Mutations in a minibinder against a Cytophagales ACT domain-containing protein

Target, an ACT domain-containing protein from Cytophagales: MNNSVTANEVTPATYRVVGFDRLRFVDDVTNAIPQDDTCRIVGLSFLADGVRVDGRLTVNIPDEGHRMKLDRQLRAIRGIVSVTQIN

Starting binder: PPSSASYSIEDGEFVLRIYADGRPVVITATSQATAVRDARSLARGLGIRVAIRESDDGVDVRVASPDEEVDQ

Predicted starting complex, target first:
């Protein structure tokens, strides 16, 4: 029979971030996530080759407002080349 | 589950995995030094206390407990 899914089941959002490799790039990505307790890093995966960093950031984001803020903050990171939500 | 961390080389890439406070995070890099650098940055940004020692033989990594003394 039909099972009810709770209203709070949220699919994590995955962002691909590409930028120029530098000392604090990962720090800046991490700090772009809102510090309230409603946003949570589910997983981070970064590939760094000495020139560029290609990262995947998976986060639980509670609403569109938090998502828009995260997108804006990621795009403002020094050395950013692209930010794409891929799901 | 308890906090943990690990280091491995997978398909020619240097992988650091950290689990703390219910948050699994993975750093992958094409060099050991970059993987360690990025893991330290991530831990600092998330408030995770890690002990990382880099050597020519690899990386020792673990999550420090709150009552554990960690040499920086």
């Amino acid at each position: 029979m039909n099972n009810s899914v709770t209203a709070n089941e949220v699919t994590p959002a995955t962002y691909r971030v590409v930028g120029f490799d530098r000392l604090r790039f990962v720090d800046d990505v991490t700090n772009a996530i809102p510090q309230d307790d409603t946003c949570r890093i589910v997983g981070l995966s970064f590939l760094a080759d000495g020139v560029r960093v290609d990262g995947r950031l998976t986060v639980n984001i509670p609403d569109e407002g938090h998502r828009m803020k995260l997108d804006r903050q990621l795009r403002a990171i020094r050395g950013i080349v692209s930010v794409t939500q891929i799901n | 589950p308890p906090s943990s961390a690990s280091y491995s080389i997978e398909d020619g890439e240097f992988v650091l995995r950290i689990y703390a406070d219910g948050r699994p995070v993975v750093i992958t890099a094409t060099s050991q030094a970059t993987a360690v650098r990025d893991a330290r940055s991530l831990a600092r940004g998330l408030g995770i206390r890690v002990a990382i020692r880099e050597s020519d033989d690899g990386v020792d990594v673990r999550v420090a407990s709150p009552d554990e003394e960690v040499d920086q």

All structures and outcomes here are computed predictions, with no affinity measurements behind them.

1. Q: Binder Arg37, in the helix, forms a salt bridge with target Asp21 and rests against target Leu23. What does mutating arginine 37 to leucine do?

A: Predicted binding is reduced, so the starting design remains the incumbent, the best so far. No reliable complex emerges, plausibly because leucine cannot pair with the target's negative charge.

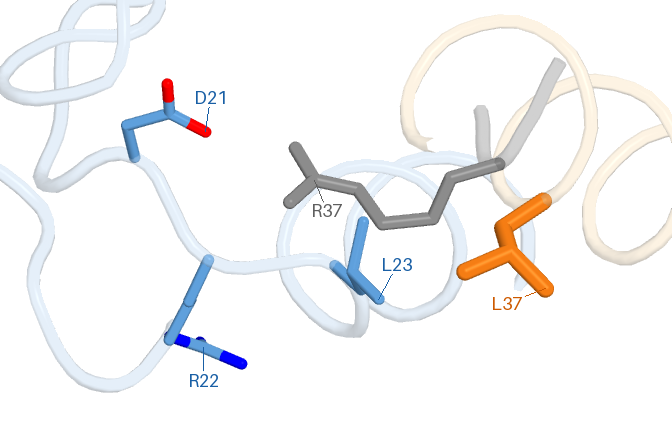
Arginine 37 to leucine, with the old side chain gray, the new one orange, and target Asp21, Arg22 and Leu23 blue. Each close-up shows one of several predicted models, with close polar atoms joined by dashes; the text follows the consensus of the predictions, so the two can differ.

2. Q: In the binder's third strand, Ala29 grazes target Phe46, Leu47 and Ala48. How does alanine 29 to valine fare?

A: It underperforms the incumbent in silico, and its placement is uncertain. A branched side chain may need more room than this site offers.

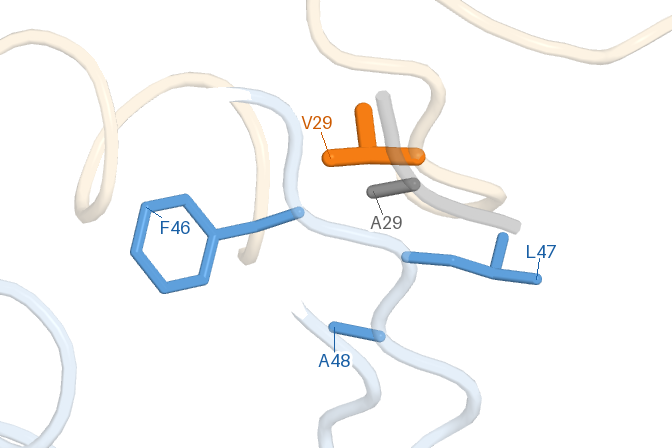
Alanine 29 to valine, overlaid on the earlier pose, with target Phe46, Leu47 and Ala48.

3. Q: Binder Thr28 shares backbone hydrogen bonds with target Phe46 and Leu47. What follows from threonine 28 to tyrosine?

A: Predicted affinity falls, and the binder finds no clear position. A bulky ring might disturb the pairing of the two strands.

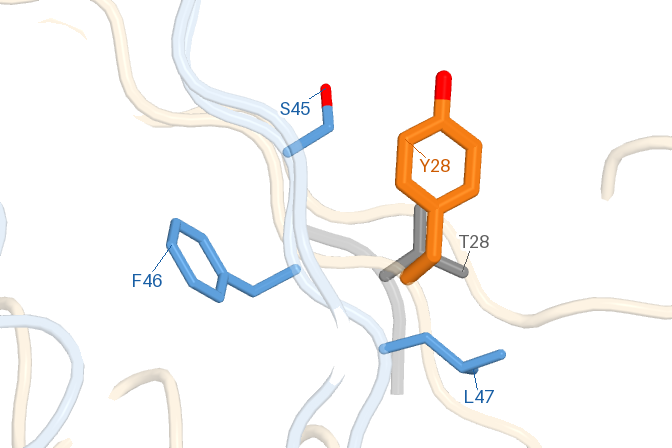
Threonine 28 to tyrosine, beside target Ser45, Phe46 and Leu47.

4. Q: Val59, in the binder's fifth strand, has no consistent target contact. What about valine 59 to glycine?

A: The mutation is predicted to be deleterious, leaving no dependable complex. Contacts do not explain this, though flexible glycine may loosen the binder's own fold.

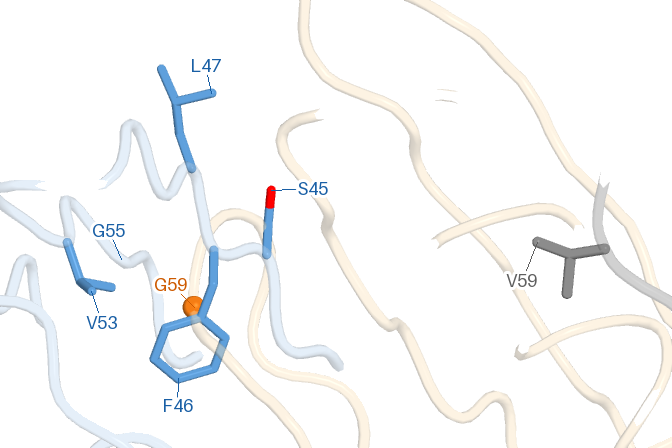
Valine 59 to glycine, overlaid on the earlier pose, with target Phe46, Leu47 and Val53.

5. Q: Leu46, in the binder's helix, lies against target Thr30 and Ile41. What comes of leucine 46 to tyrosine?

A: The variant is predicted to bind worse, and its contacts are unresolved. The longer, polar-tipped ring probably fits this largely nonpolar patch poorly.

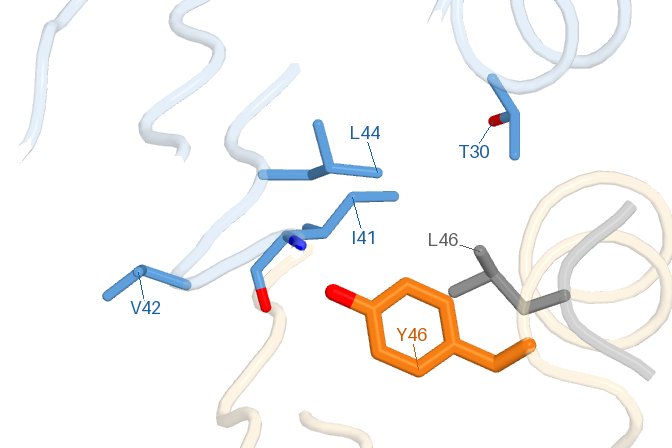
Leucine 46 to tyrosine, overlaid on the earlier pose, with target Thr30, Ile41 and Leu44.

6. Q: Binder Leu42, a helical turn earlier, meets target Val26 and Leu44. How does leucine 42 to tyrosine compare?

A: It underperforms in silico and has no convincing placement. Space between the helix and the target may be too tight for a ring.

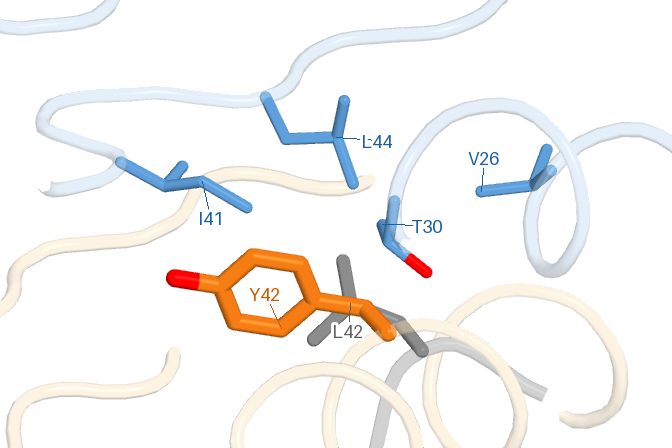
Leucine 42 to tyrosine, with target Val26, Thr30, Ile41 and Leu44.

7. Q: Binder Thr28 pairs through its backbone with target Phe46 and Leu47. What does threonine 28 to tryptophan do?

A: Predicted binding is reduced, with no trustworthy complex. Together with the tyrosine result, this suggests that large aromatic rings are awkward here.

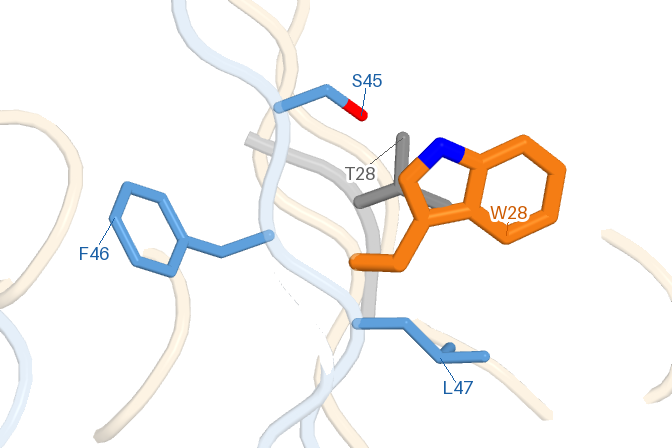
Threonine 28 to tryptophan, beside target Ser45, Phe46 and Leu47.

8. Q: Binder Ala29 only brushes target Phe46, Leu47 and Ala48. What happens with alanine 29 to glutamate?

A: Predicted affinity falls, and the arrangement is uncertain. As with valine, size may be the problem, perhaps compounded by repulsion from target Asp49.

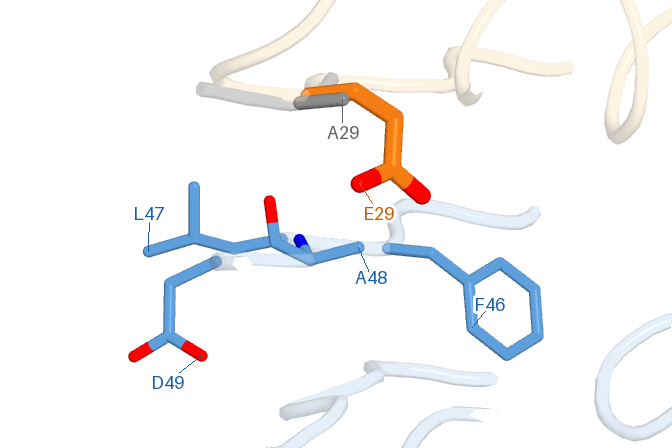
Alanine 29 to glutamate, overlaid on the earlier pose, with target Phe46 through Asp49.

9. Q: Val25, in the binder's third strand, lightly contacts target Leu44. How does valine 25 to glutamate fare?

A: It is predicted to be deleterious and yields no clear binding mode. Trading a nonpolar, strand-favoring residue for a charge beside a leucine is probably costly.

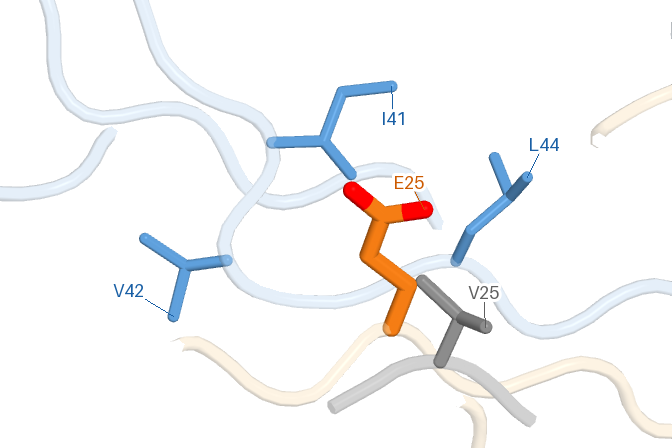
Valine 25 to glutamate, near target Ile41, Val42 and Leu44.

10. Q: Next along, binder Val26 forms backbone hydrogen bonds with target Leu44 and Ser45. What about valine 26 to glutamate?

A: Predicted binding is improved, and this variant becomes the incumbent. The backbone of Glu26 pairs with target Leu44 and Phe46, while the residue also rests against target Ser45 and hydrogen-bonds to it. Reaching that polar partner may help align the strands.

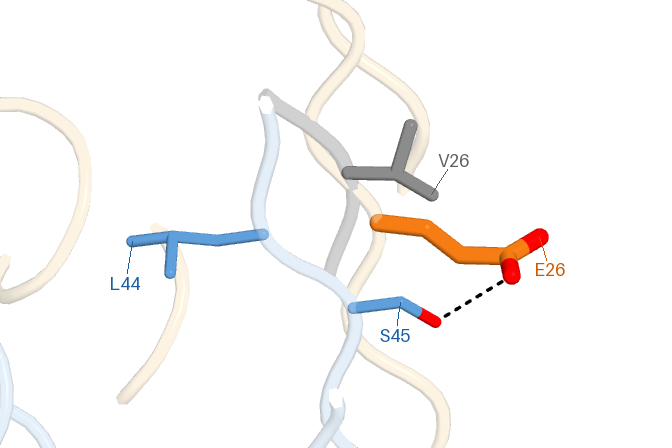
Valine 26 to glutamate, beside target Leu44 and Ser45.

11. Q: With binder Glu26 bonded to target Leu44, Ser45 and Phe46, what does glutamate 26 to aspartate do?

A: Predicted affinity falls sharply, and no reliable complex forms, so Glu26 stays. The charge is the same, which suggests aspartate's shorter reach or weaker preference for strands is responsible.

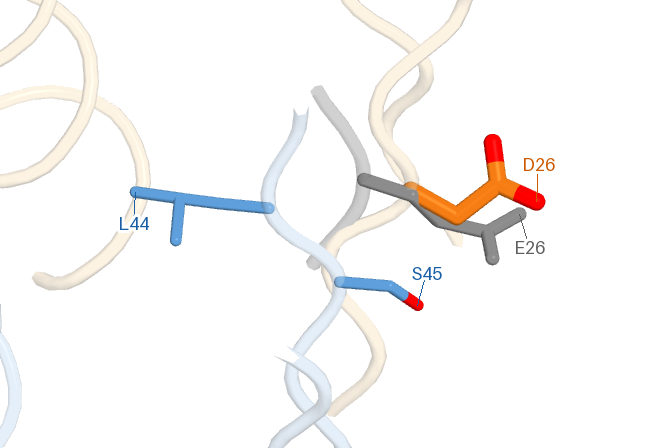
Glutamate 26 to aspartate, overlaid on the earlier pose, with target Leu44 and Ser45.

12. Q: Thr30, in a binder loop, pairs backbones with target Ala48 and leans on target Asp49. What comes of threonine 30 to arginine?

A: The variant is predicted to bind worse and cannot be placed with confidence. Despite the nearby negative charge, compact threonine may suit this loop better.

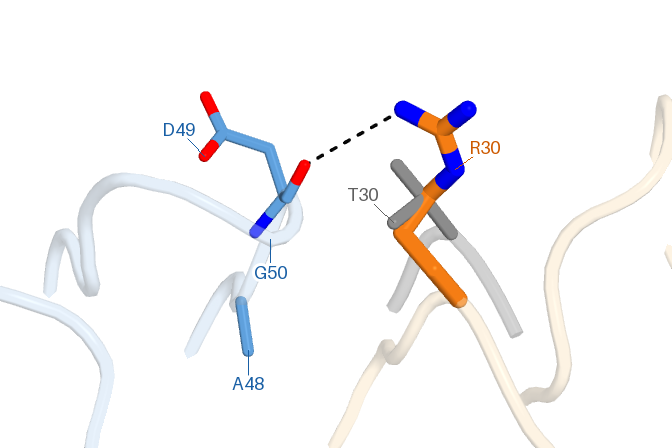
Threonine 30 to arginine, near target Ala48, Asp49 and Gly50.

13. Q: The binder's own Asp21, in a loop, just reaches target Arg40. How does aspartate 21 to tryptophan compare?

A: It underperforms the incumbent in silico, with no well-defined interface. Losing a weak attraction to the arginine could contribute.

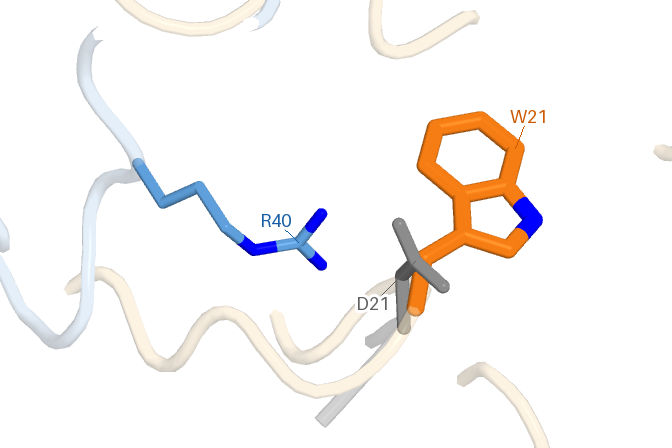
Aspartate 21 to tryptophan, near target Arg40.

14. Q: Pro24, early in the binder's third strand, has a backbone hydrogen bond with target Leu44. What follows from proline 24 to threonine?

A: Predicted affinity rises greatly, and Thr24 joins Glu26 in the incumbent. Its backbone bonds with target Val42 as well as Leu44, and elsewhere binder Gly45 gains a backbone hydrogen bond to target Gln35. Unlike proline, threonine has a backbone NH to donate, which likely extends the strand pairing.

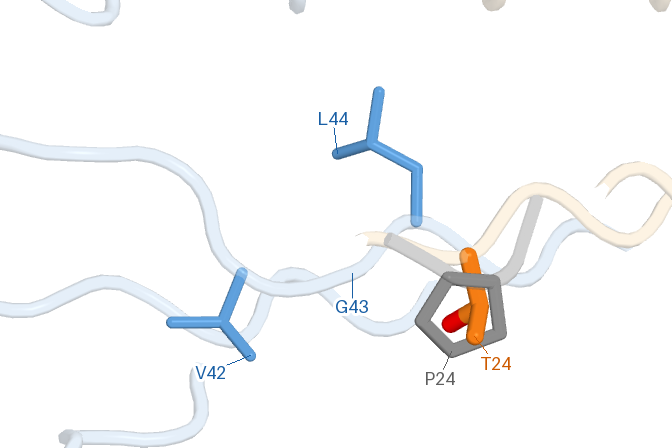
Proline 24 to threonine, beside target Val42, Gly43 and Leu44.

15. Q: Asp38, in the binder's helix, touches target Val26 and sits near the like-charged target Asp21. What happens with aspartate 38 to glutamate?

A: Predicted binding is strongly reduced. Glu38 keeps the same neighbors, so the contacts leave the loss unexplained, although a longer side chain might worsen repulsion or crowding.

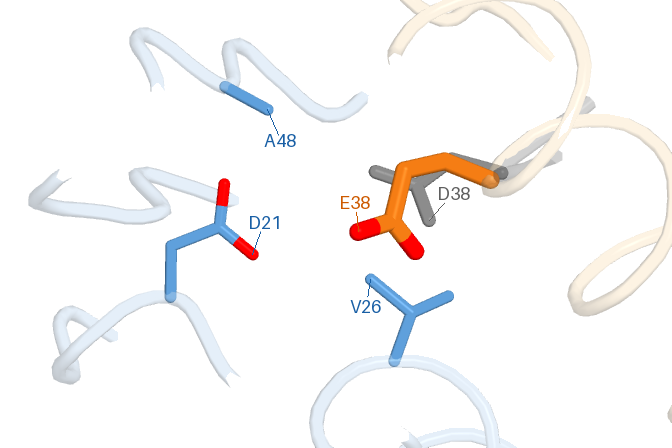
Aspartate 38 to glutamate, with target Asp21, Val26 and Ala48.

16. Q: Binder Leu42 now presses from the helix against target Val26, Leu44 and Phe46. How does leucine 42 to alanine fare?

A: It far outperforms the incumbent in silico and is carried forward. Ala42 only skims those residues and target Thr30. Binder Ser41 gains contact with target Val26, while binder Glu26 loses its hydrogen bond and packing with target Ser45. A small side chain may let the helix settle more comfortably, consistent with the tyrosine result here.

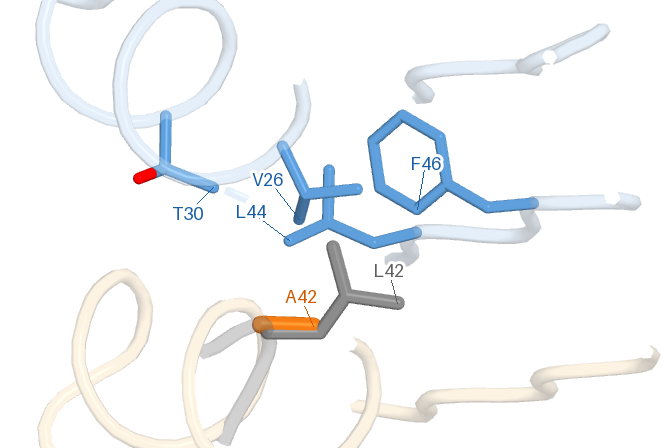
Leucine 42 to alanine, with target Val26, Thr30, Leu44 and Phe46.

17. Q: Binder Thr28 now pairs backbones with target Phe46 and Ala48 and lies against target Leu47. What does threonine 28 to lysine do?

A: The mutation is predicted to be about neutral, and the incumbent keeps Thr28. Lys28 makes the same contacts, so a flexible chain seems tolerable here, though the aromatic rings were tried in a different background.

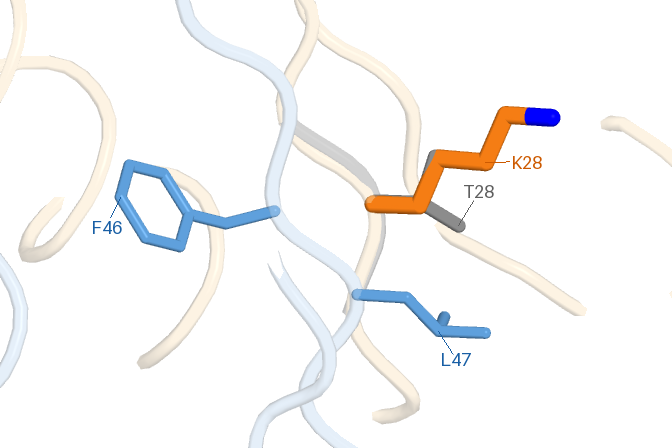
Threonine 28 to lysine, beside target Phe46 and Leu47.

18. Q: Leu46, in the binder's helix, now nestles against target Ile41 and Leu44. What about leucine 46 to lysine?

A: The variant is predicted to bind far worse and gives no dependable complex. Burying a charge against these hydrophobic side chains is the likely penalty.

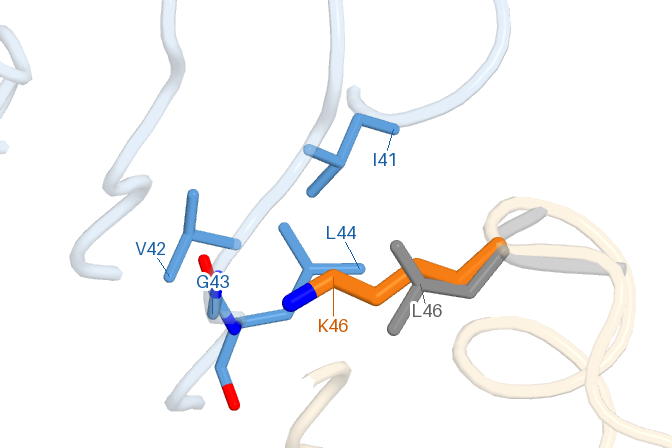
Leucine 46 to lysine, overlaid on the earlier pose, with target Ile41 through Leu44.

The best design overall combines proline 24 to threonine, valine 26 to glutamate and leucine 42 to alanine, and is predicted to bind far better than the start.

Final binder: PPSSASYSIEDGEFVLRIYADGRTVEITATSQATAVRDARSAARGLGIRVAIRESDDGVDVRVASPDEEVDQ

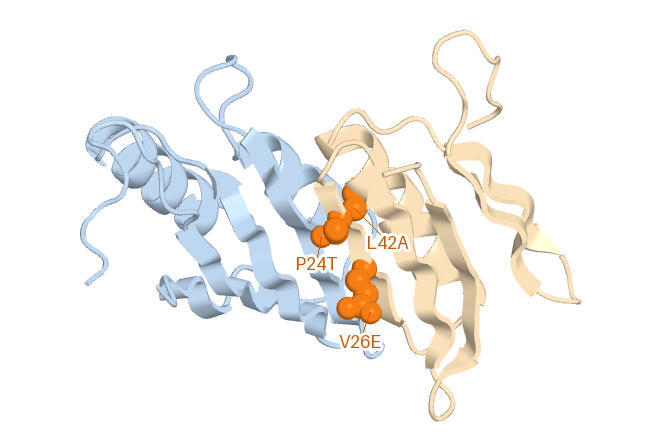
The final complex, with the target pale blue, the binder pale orange, and side chains that differ from the start as orange spheres.

The predictions favor a binder that pairs its backbone with the target strand from Val42 to Ala48, through binder positions 24, 26, 28 and 30. They prefer threonine, with its free backbone NH, to proline at 24, and glutamate to valine or aspartate at 26, although its bond to target Ser45 does not persist. Threonine or lysine serves at 28, and threonine at 30. Between these, nonpolar Val25 and small Ala29 are preferred, and Ile27 rests on target Phe46.

On the binder's helix, the predictions favor small Ala42, aliphatic Leu46 against target Ile41 and Leu44, and short Asp38 beside target Val26. Binder Arg37 and Arg44 supply positive charges for target Asp21 and Asp27, respectively.

The binder changes they disfavor are aromatic rings at 21, 28, 42 or 46, added charge at 25, 30 or 46, larger side chains at 29 or 38, leucine at 37, and glycine at 59.